Substitutions in an antibody Fv modelled against a DUF5335 family protein from unclassified Rubrivirga

Target sequence: MATRSLDRTDWNDYFDTFSKDRIEGGDVGKAHVRVLSEENGDQVLADWLPLHGLTYDPKDDLFEVAMEGMDHLVNNPTEIHVKDDGDLPSFEVVRKDGDREVIELKK

Starting Fv, numbered sequentially along each chain (H: marks heavy-chain residues, L: light-chain residues, and target residues have no prefix): VH: QVQLQESGGGLVQPRGSLKLSCAASGFTFSLFQMNWVRQAPGKGLEWVARININVYNYATYYADSVRDRFTISRDDSQSMLYLQMNNLKTEDTGIYYCVRFLRSTGKGYWGQGTTLTVSS VL: DIQLTQSPSSLAVSAGEKVTMNCKSSQNLFISGMRKNYLAWYRQKPGQSPKLLIYWASTRESGVPDRFTGSGSGTDFTLTISSVQAEDLAVYYCKQSRRPPTFGGGTKLEIK

Here is the predicted structure of the unmutated complex.
Amino acid sequence: MATRSLDRTDWNDYFDTFSKDRIEGGDVGKAHVRVLSEENGDQVLADWLPLHGLTYDPKDDLFEVAMEGMDHLVNNPTEIHVKDDGDLPSFEVVRKDGDREVIELKK
Amino acid sequence: QVQLQESGGGLVQPRGSLKLSCAASGFTFSLFQMNWVRQAPGKGLEWVARININVYNYATYYADSVRDRFTISRDDSQSMLYLQMNNLKTEDTGIYYCVRFLRSTGKGYWGQGTTLTVSS
Amino acid sequence: DIQLTQSPSSLAVSAGEKVTMNCKSSQNLFISGMRKNYLAWYRQKPGQSPKLLIYWASTRESGVPDRFTGSGSGTDFTLTISSVQAEDLAVYYCKQSRRPPTFGGGTKLEIK
Repeated sequence: MATRSLDRTDWNDYFDTFSKDRIEGGDVGKAHVRVLSEENGDQVLADWLPLHGLTYDPKDDLFEVAMEGMDHLVNNPTEIHVKDDGDLPSFEVVRKDGDREVIELKK
Repeated sequence: QVQLQESGGGLVQPRGSLKLSCAASGFTFSLFQMNWVRQAPGKGLEWVARININVYNYATYYADSVRDRFTISRDDSQSMLYLQMNNLKTEDTGIYYCVRFLRSTGKGYWGQGTTLTVSS
Repeated sequence: DIQLTQSPSSLAVSAGEKVTMNCKSSQNLFISGMRKNYLAWYRQKPGQSPKLLIYWASTRESGVPDRFTGSGSGTDFTLTISSVQAEDLAVYYCKQSRRPPTFGGGTKLEIK
């Protein structure tokens, strides 16, 4: 089980590869998204929605969780962590204001 | 089923003000960004404004044509979207749609629209 | 802002004819992580709200007849109607969603 921080210069390639190999490849079908905020606590934004893709666009400095019925966007993320503790990884995206967005995946 | 119902349109004189409302149902309104799109008579569609959700401090975005005159707002407890329009001009005349857009597909859930007429 | 330019602005054809209309974007609409173009086509019949026909440049929305085909990538996109029917009288808009949404100016289709 490994937790690691991705180098910013790798974000685009990492998520392009992940989306191609794991999402289009059929290993990942759904995503769960929540925001961890010191001010507002733990809030669920998406509860296992069909996932179309995970992408980081370096031109716009934008992280996207594209889901059926909902798109989740994080502008100017400061850190992205990967937690490999099961069949599929989870991601923690740190916002500019310090709040954290946790993306969990399942088939 | 997603339903959006606009109201509050009418006839207003130039430089007047009007507030539009949109009642939402069939989805958890507080989890979605919301938009206004307008269409002048015989003209194309123009996006007007967007408002984000609570976790992003209800951040707002406006088309240049309406910046500083229009204010988008929401009341999540009542599932209501609003557009306050001030200093109205004749070119603001048109049908105003309340819309929930998905970014990835560009799919929109549209209301039926409410008509604003700005004339003397 | 991303500008969308549609052509032609209008056309009139007989029922059964093939029509092609174009949409050009001022910026690339391909999202590499999605492997999709964030370009949609809408149809607006007289007196109605706009209705989605095509998303991701070439994917047909559920319930849309096979005669509607979207193609293109990057900055150049095409909507084709293979055999126009009377109910296709409408204005057709392209829409981008890479940035805050913008619409093309529309192509008005009339049936002779």

All structures and effects on binding were computed rather than measured, with each outcome reflecting how a structure prediction model judged the interface.

1. The first candidate combined H:I53F in CDR-H2 with L:L39F in CDR-L1. H:Ile53 had grazed target Leu45, and L:Leu39 had no stable target contact. According to the structural model, the pair increased binding, and the candidate became the incumbent. Neither phenylalanine made a stable target contact, so the interface did not explain the gain, and neither substitution could be credited alone.

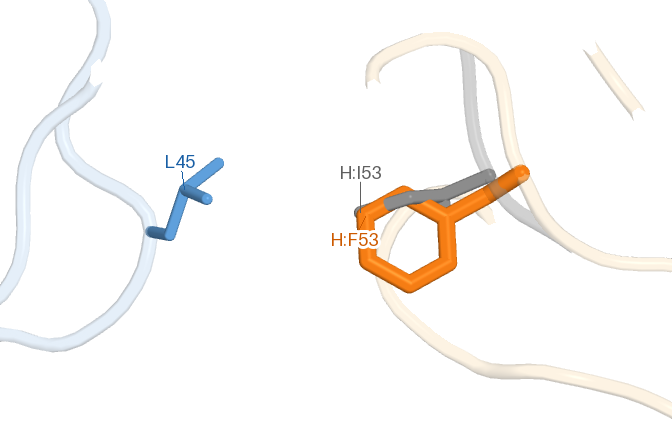
H:I53F beside target Leu45, with the old side chain in gray, the new one in orange and target residues in blue. Here and below, any dashes link polar atoms that lie close in one sampled model; the text follows the consensus of the predictions, so the two can differ.

2. L:P100L replaced a CDR-L3 proline that had no persistent contact with the target. Here the substitution raised predicted binding and was carried forward. L:Leu100 also stayed clear of the target. Removing proline's backbone constraint may have helped the neighbouring L:Arg98 and L:Arg99 meet their acidic partners, but the contacts offered no direct explanation.

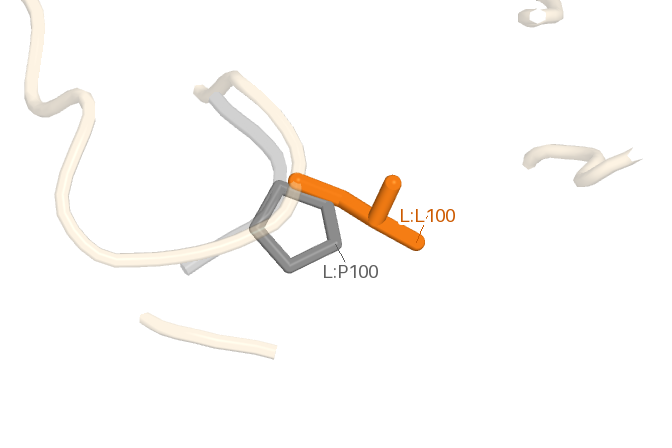
L:P100L, with no target residue close enough to be drawn.

3. L:M34F changed a CDR-L1 methionine that lay against target His52, Gly53 and Ala66. In this binder, the substitution sharply reduced predicted binding, and the incumbent was retained. The model could not place the candidate with confidence, so no new contacts could be assigned. A flexible methionine may have suited this patch of strand better than a rigid ring.

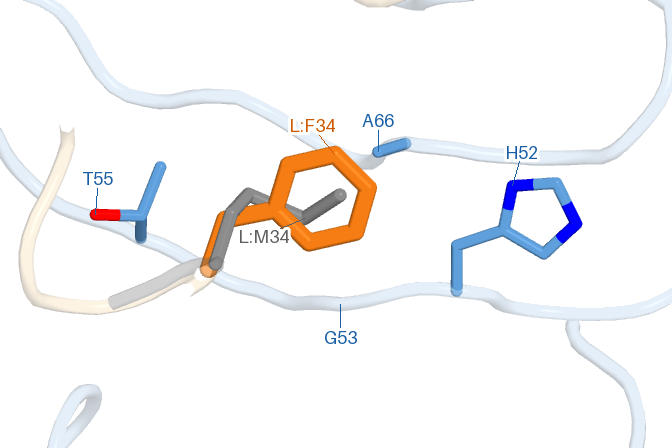
L:M34F with target His52, Gly53, Thr55 and Ala66.

4. H:R103T altered a CDR-H3 arginine that formed a salt bridge with target Glu64, packed against Glu64, Asp71 and Leu73, and hydrogen-bonded to Asp71 through its backbone. Following the substitution, the Fv was expected to bind far less tightly than the incumbent. H:Thr103 kept the Asp71 contacts but lost those with Glu64 and Leu73. This suggested that the site needed arginine's positive charge, its reach, or both.

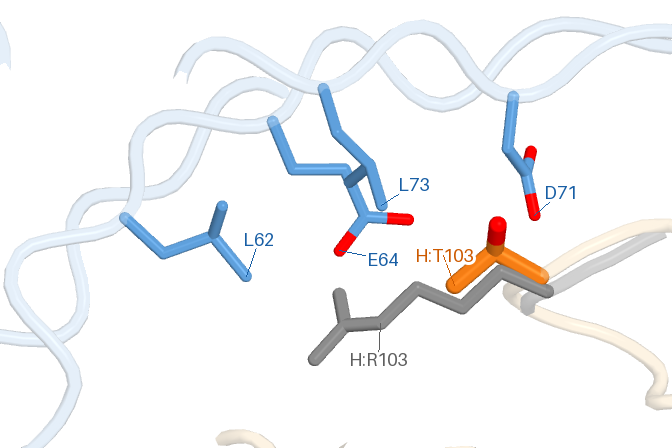
H:R103T with target Leu62, Glu64, Asp71 and Leu73.

5. H:L31F enlarged a CDR-H1 leucine that, in the incumbent, only brushed target Val44, Leu45 and Met70. According to the structural model, it decreased binding, and it was not kept. H:Phe31 packed against Leu45 but no longer touched the other residues. Firmer contact at one point evidently did not mean a better overall fit, although the cause of the decline was unclear.

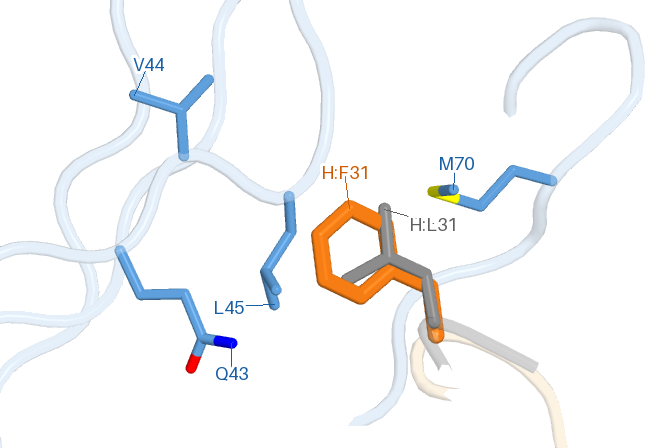
H:L31F with target Gln43, Val44, Leu45 and Met70.

6. H:R100K exchanged one basic residue for another in CDR-H3, where the arginine made marginal contact with target Gly69. Here the substitution lowered predicted binding and was discarded. H:Lys100 made the same faint contact, so the interface gave no reason for the result. Arginine's broader hydrogen-bonding group may have helped support the loop itself.

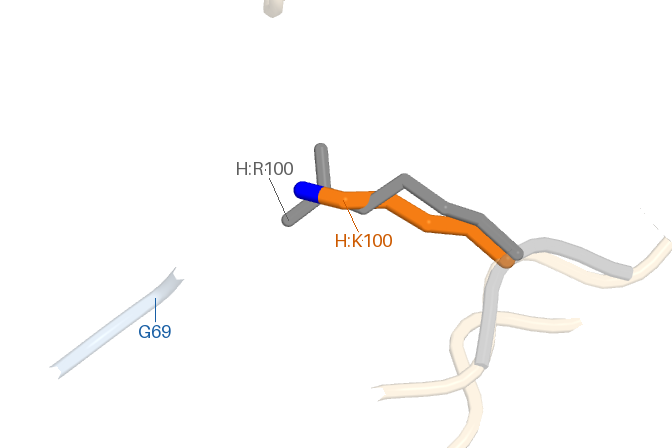
H:R100K with target Gly69.

7. L:S32H replaced a CDR-L1 serine that hydrogen-bonded to Asp16 in a target helix. In this binder, the substitution reduced predicted binding, leaving the incumbent in place. L:His32 only skimmed Asp16, and the hydrogen bond was gone. The short hydroxyl side chain probably met the carboxylate at a distance and angle that the larger imidazole could not reproduce.

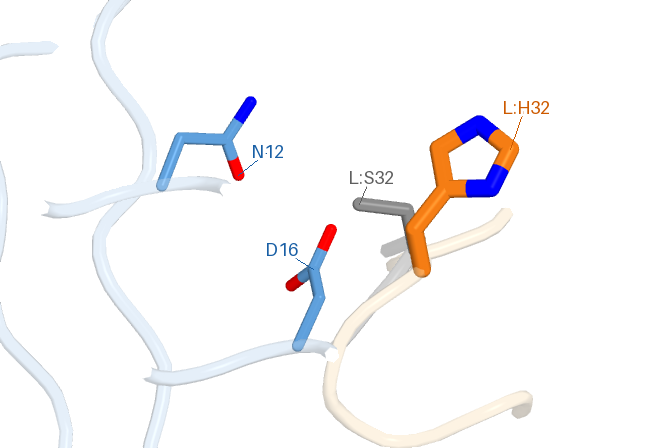
L:S32H with target Asn12 and Asp16.

8. This candidate paired H:Y56K in CDR-H2 with H:R103N. H:Tyr56 had packed against target His72 and Arg95 and hydrogen-bonded to His72, Glu101 and the Leu73 backbone, while H:Arg103 held the salt bridge to Glu64. Following both substitutions, the Fv was expected to bind much less tightly, and neither was kept. H:Lys56 retained the His72 and Leu73 hydrogen bonds and formed a salt bridge with Glu101, but it lost the ring's packing and brought a positive charge near Arg95. H:Asn103 still contacted Asp71 and Leu73 but offered Glu64 only a neutral hydrogen bond. Either change could have contributed, and candidate 4 had already shown position H:103 to be sensitive.

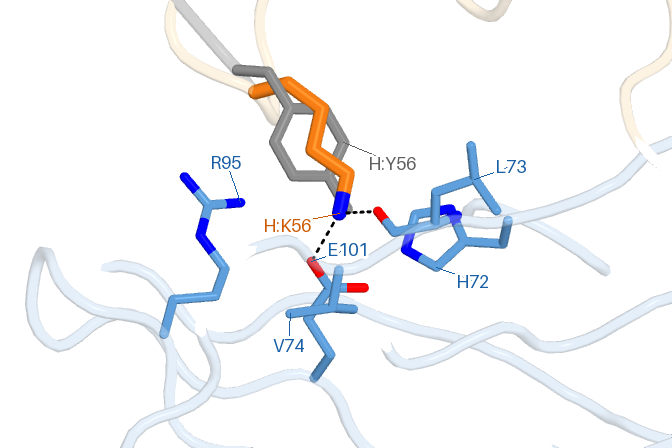
H:Y56K with target His72, Leu73, Val74, Arg95 and Glu101.

9. H:L102Q placed an amide in CDR-H3 where leucine had rested against target Gly69. According to the structural model, it increased binding, and this candidate became the incumbent. H:Gln102 hydrogen-bonded to Asp71 and to the backbone of Met67 and Gly69, and packed along Gly69, Met70 and Asp71. Glutamine probably suited this turn because it could satisfy exposed polar groups that leucine could not. The gain came despite lost packing of H:Tyr56 on His72 and of H:Arg103 on Asp71.

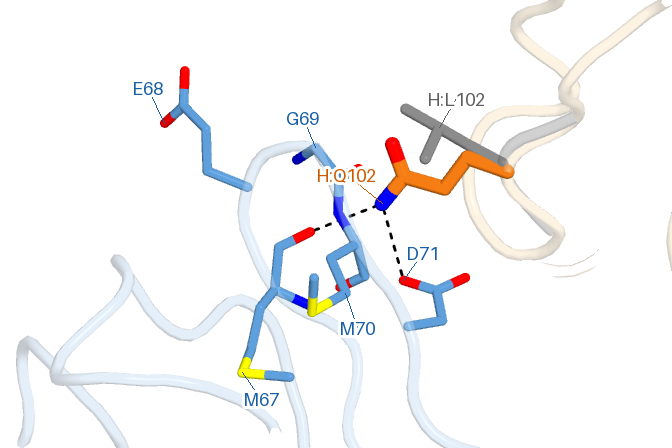
H:L102Q with target Met67, Glu68, Gly69, Met70 and Asp71.

10. H:F32L removed a CDR-H1 aromatic ring that sat against target Met70. Here predicted binding held about steady, and the incumbent was retained. H:Leu32 also packed against Met70, suggesting that a hydrophobic side chain sufficed. Elsewhere, H:Tyr56 regained its packing on His72, while L:Trp56 lost its contact with His52 and H:Gln102 its hydrogen bond to the Gly69 backbone.

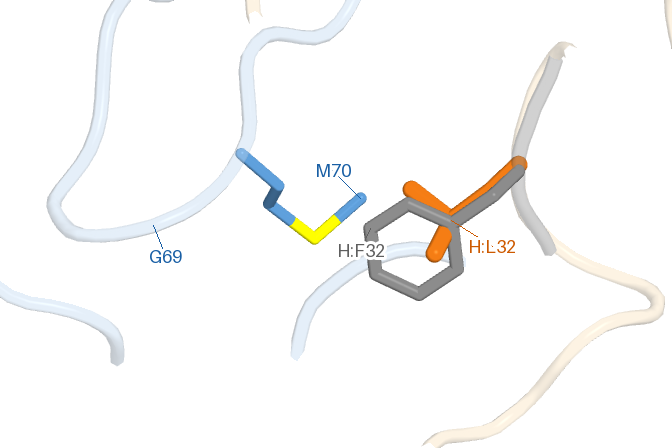
H:F32L with target Gly69 and Met70.

11. L:M34F was tried on the incumbent that now carried H:Gln102, with the methionine still lying against target His52, Gly53 and Ala66. In this binder, it reduced predicted binding, though less severely than in candidate 3, and was again rejected. L:Phe34 packed against the same residues. H:Tyr56 gained packing on His72 and L:Ile31 on Thr55, while H:Gln102 lost its Gly69 hydrogen bond. These shifts did not clearly explain the decline, but both results were consistent with the ring fitting less well than methionine.

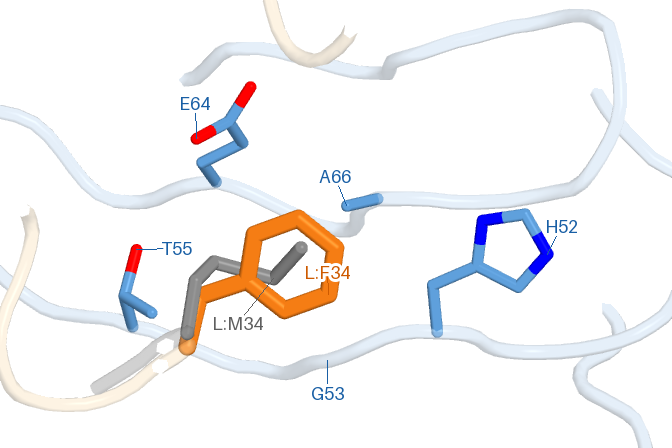
L:M34F with target His52, Gly53, Thr55, Glu64 and Ala66.

12. L:G33Y added an aromatic side chain to a CDR-L1 glycine whose backbone hydrogen-bonded to target Asp16. Following the substitution, the Fv was expected to bind far less tightly than the incumbent, which stood. No reliable binding orientation emerged. Because the loop's backbone approached the target closely here, there was probably too little room for tyrosine.

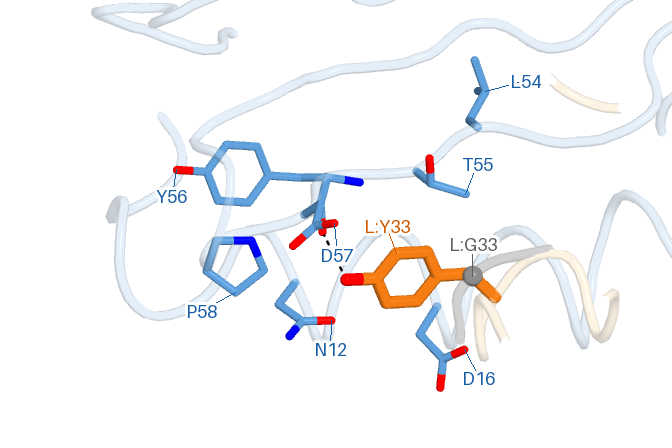
L:G33Y with target Asn12, Asp16, Leu54, Thr55, Tyr56, Asp57 and Pro58.

13. L:S32H was combined with L:M34S, changing both the serine bonded to target Asp16 and the methionine covering His52, Gly53 and Ala66. According to the structural model, the pair greatly decreased binding, and it was dropped. L:His32 made only glancing contact with Asn12 and Asp16, and L:Ser34 with Thr55. L:Gly33 also lost its backbone bond to Asp16, and L:Arg35 and L:Arg99 no longer lay near the like charges of Lys20 and Lys59. The decline exceeded that of L:S32H alone on an earlier incumbent, suggesting an added cost from losing the methionine, although L:M34S was never tested separately.

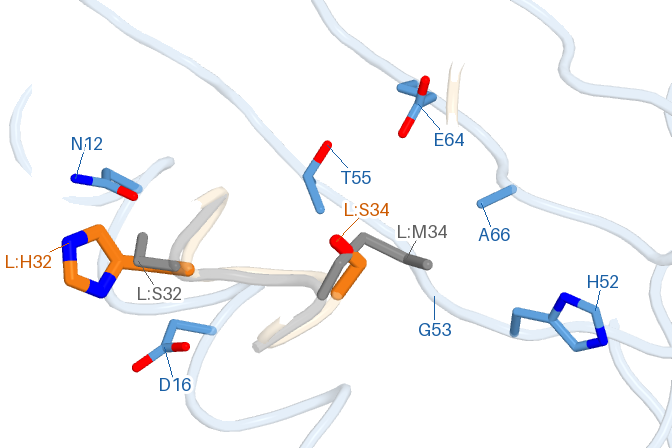
L:S32H and L:M34S with target Asn12, Asp16, His52, Gly53, Thr55, Glu64 and Ala66.

14. H:R103S shortened the arginine that paired with target Glu64, packed against Leu73 and bonded through its backbone to Asp71. Here the substitution lowered predicted binding and was not adopted. H:Ser103 preserved only the backbone bond. Serine, threonine and asparagine had all kept that bond and all lacked the salt bridge, which pointed to charge pairing with Glu64 as the likely value of the arginine.

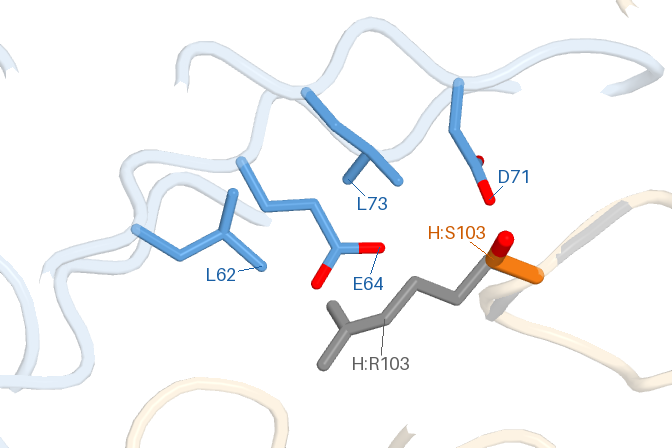
H:R103S with target Leu62, Glu64, Asp71 and Leu73.

15. L:G33A added a methyl group to the glycine whose backbone bonded to target Asp16. In this binder, the substitution did not appreciably alter predicted binding, so glycine stayed. L:Ala33 kept the bond and packed against Asp16 and Thr55. L:Ile31 gained packing on Thr55 and L:Arg35 on Lys20, while L:Arg99 no longer lay near Lys59 and H:Gln102 lost its Gly69 hydrogen bond. Taken with candidate 12, this suggested room for a small side chain, though no benefit from one.

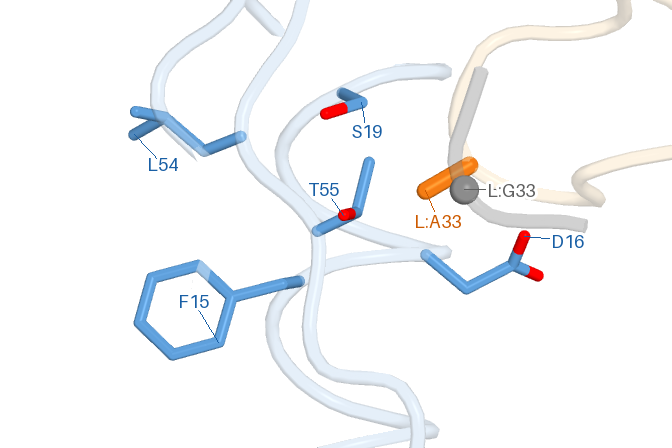
L:G33A with target Phe15, Asp16, Ser19, Leu54 and Thr55.

16. H:Q33E in CDR-H1 was paired with the reversion H:Q102L. H:Gln33 had lightly touched target Leu73, whereas H:Gln102 bonded to and packed along the stretch from Met67 to Asp71. Following these substitutions, the Fv was expected to bind less tightly, and the incumbent was kept. H:Glu33 had no stable target contact, and H:Leu102 only rested against Gly69. H:Tyr56 and H:Arg103 regained their packing on His72 and Asp71, respectively. Given candidate 9, the missing glutamine hydrogen bonds were the likelier cause.

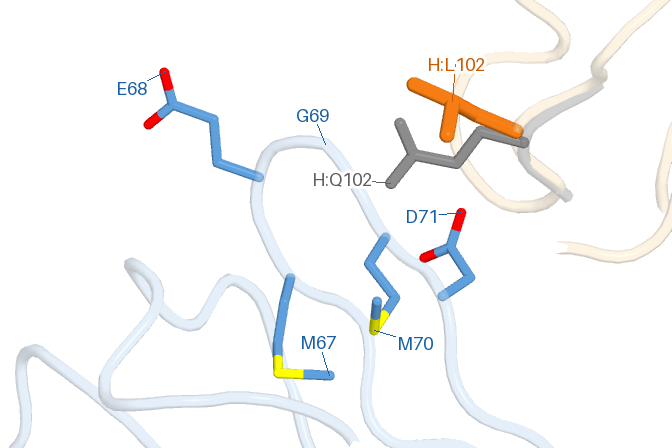
H:Q102L with target Met67, Glu68, Gly69, Met70 and Asp71.

17. H:Q33E was then tested alone, placing a negative charge where glutamine had grazed target Leu73. According to the structural model, it left binding essentially unaffected, and it was not carried forward. H:Glu33 made no lasting target contact, which supported attributing the decline in candidate 16 mainly to H:Q102L. H:Gln102 lost its Gly69 hydrogen bond, as in candidates 10 and 15, so that particular bond appeared dispensable.

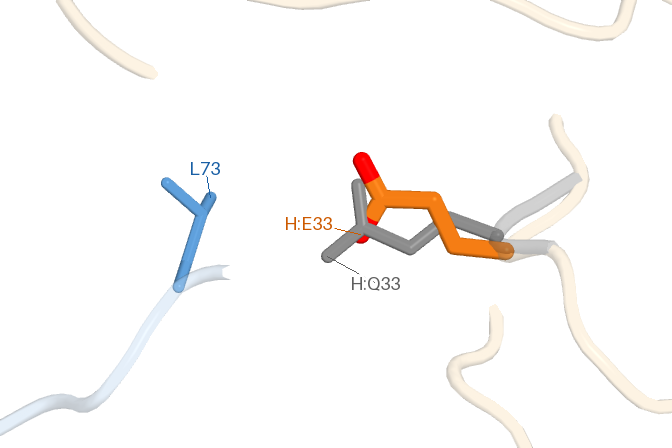
H:Q33E with target Leu73.

18. L:R98E reversed the charge of a CDR-L3 arginine that formed a salt bridge with target Asp57. Here the substitution lowered predicted binding and was rejected. L:Glu98 sat close to both Asp57 and Asp60, probably turning attraction into repulsion at this acidic patch. Renewed packing of H:Tyr56 on His72 did not compensate.

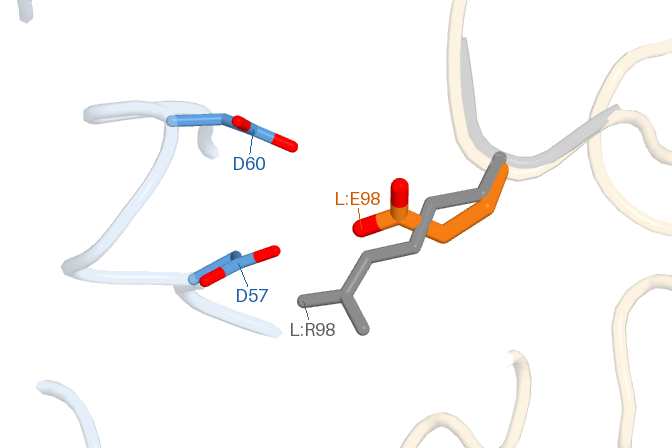
L:R98E with target Asp57 and Asp60.

The best design overall was candidate 9, carrying H:I53F, H:L102Q, L:L39F and L:P100L. It had a confidently modelled interface and was predicted to bind far better than the starting Fv.

Final sequence: VH: QVQLQESGGGLVQPRGSLKLSCAASGFTFSLFQMNWVRQAPGKGLEWVARINFNVYNYATYYADSVRDRFTISRDDSQSMLYLQMNNLKTEDTGIYYCVRFQRSTGKGYWGQGTTLTVSS VL: DIQLTQSPSSLAVSAGEKVTMNCKSSQNLFISGMRKNYFAWYRQKPGQSPKLLIYWASTRESGVPDRFTGSGSGTDFTLTISSVQAEDLAVYYCKQSRRLPTFGGGTKLEIK

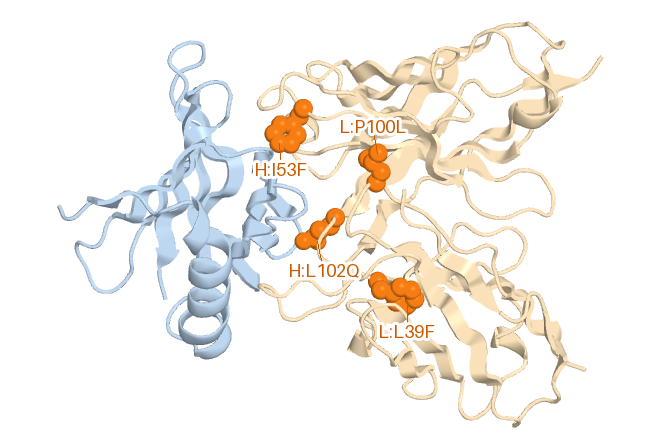
The final complex, with the target in pale blue, the binder in pale orange and side chains that differ from the start as orange spheres.

The predictions favored a polar CDR-H3 against the target's Met67 to Asp71 stretch, with glutamine at H:102 supplying hydrogen bonds and H:Ser104 also bonding to Asp71. They favored long, positive side chains facing the acidic residues, at H:103 for Glu64 and at L:98 for Asp57. In CDR-L1, they favored a small hydrogen-bond donor at L:32 and glycine or alanine at L:33, both facing Asp16, and a flexible methionine at L:34 over His52, Gly53 and Ala66. Either phenylalanine or leucine at H:32 served against Met70.

The modelled interface also included H:Tyr56 against Arg95 and Glu101, which was changed only as part of a pair. H:Val55 on Val35 and Leu45, L:Tyr38 on Glu64, L:Trp56 on His52, and the salt bridges of L:Arg35 with Glu24 and L:Arg99 with Asp60 were never varied. The predictions further favored H:Phe53 with L:Phe39, L:Leu100, and arginine over lysine at H:100, for reasons the contacts did not reveal. They disfavored aromatic rings at H:31 and at L:32 through L:34, shorter neutral side chains at H:103, and negative charge facing Asp57 and Asp60.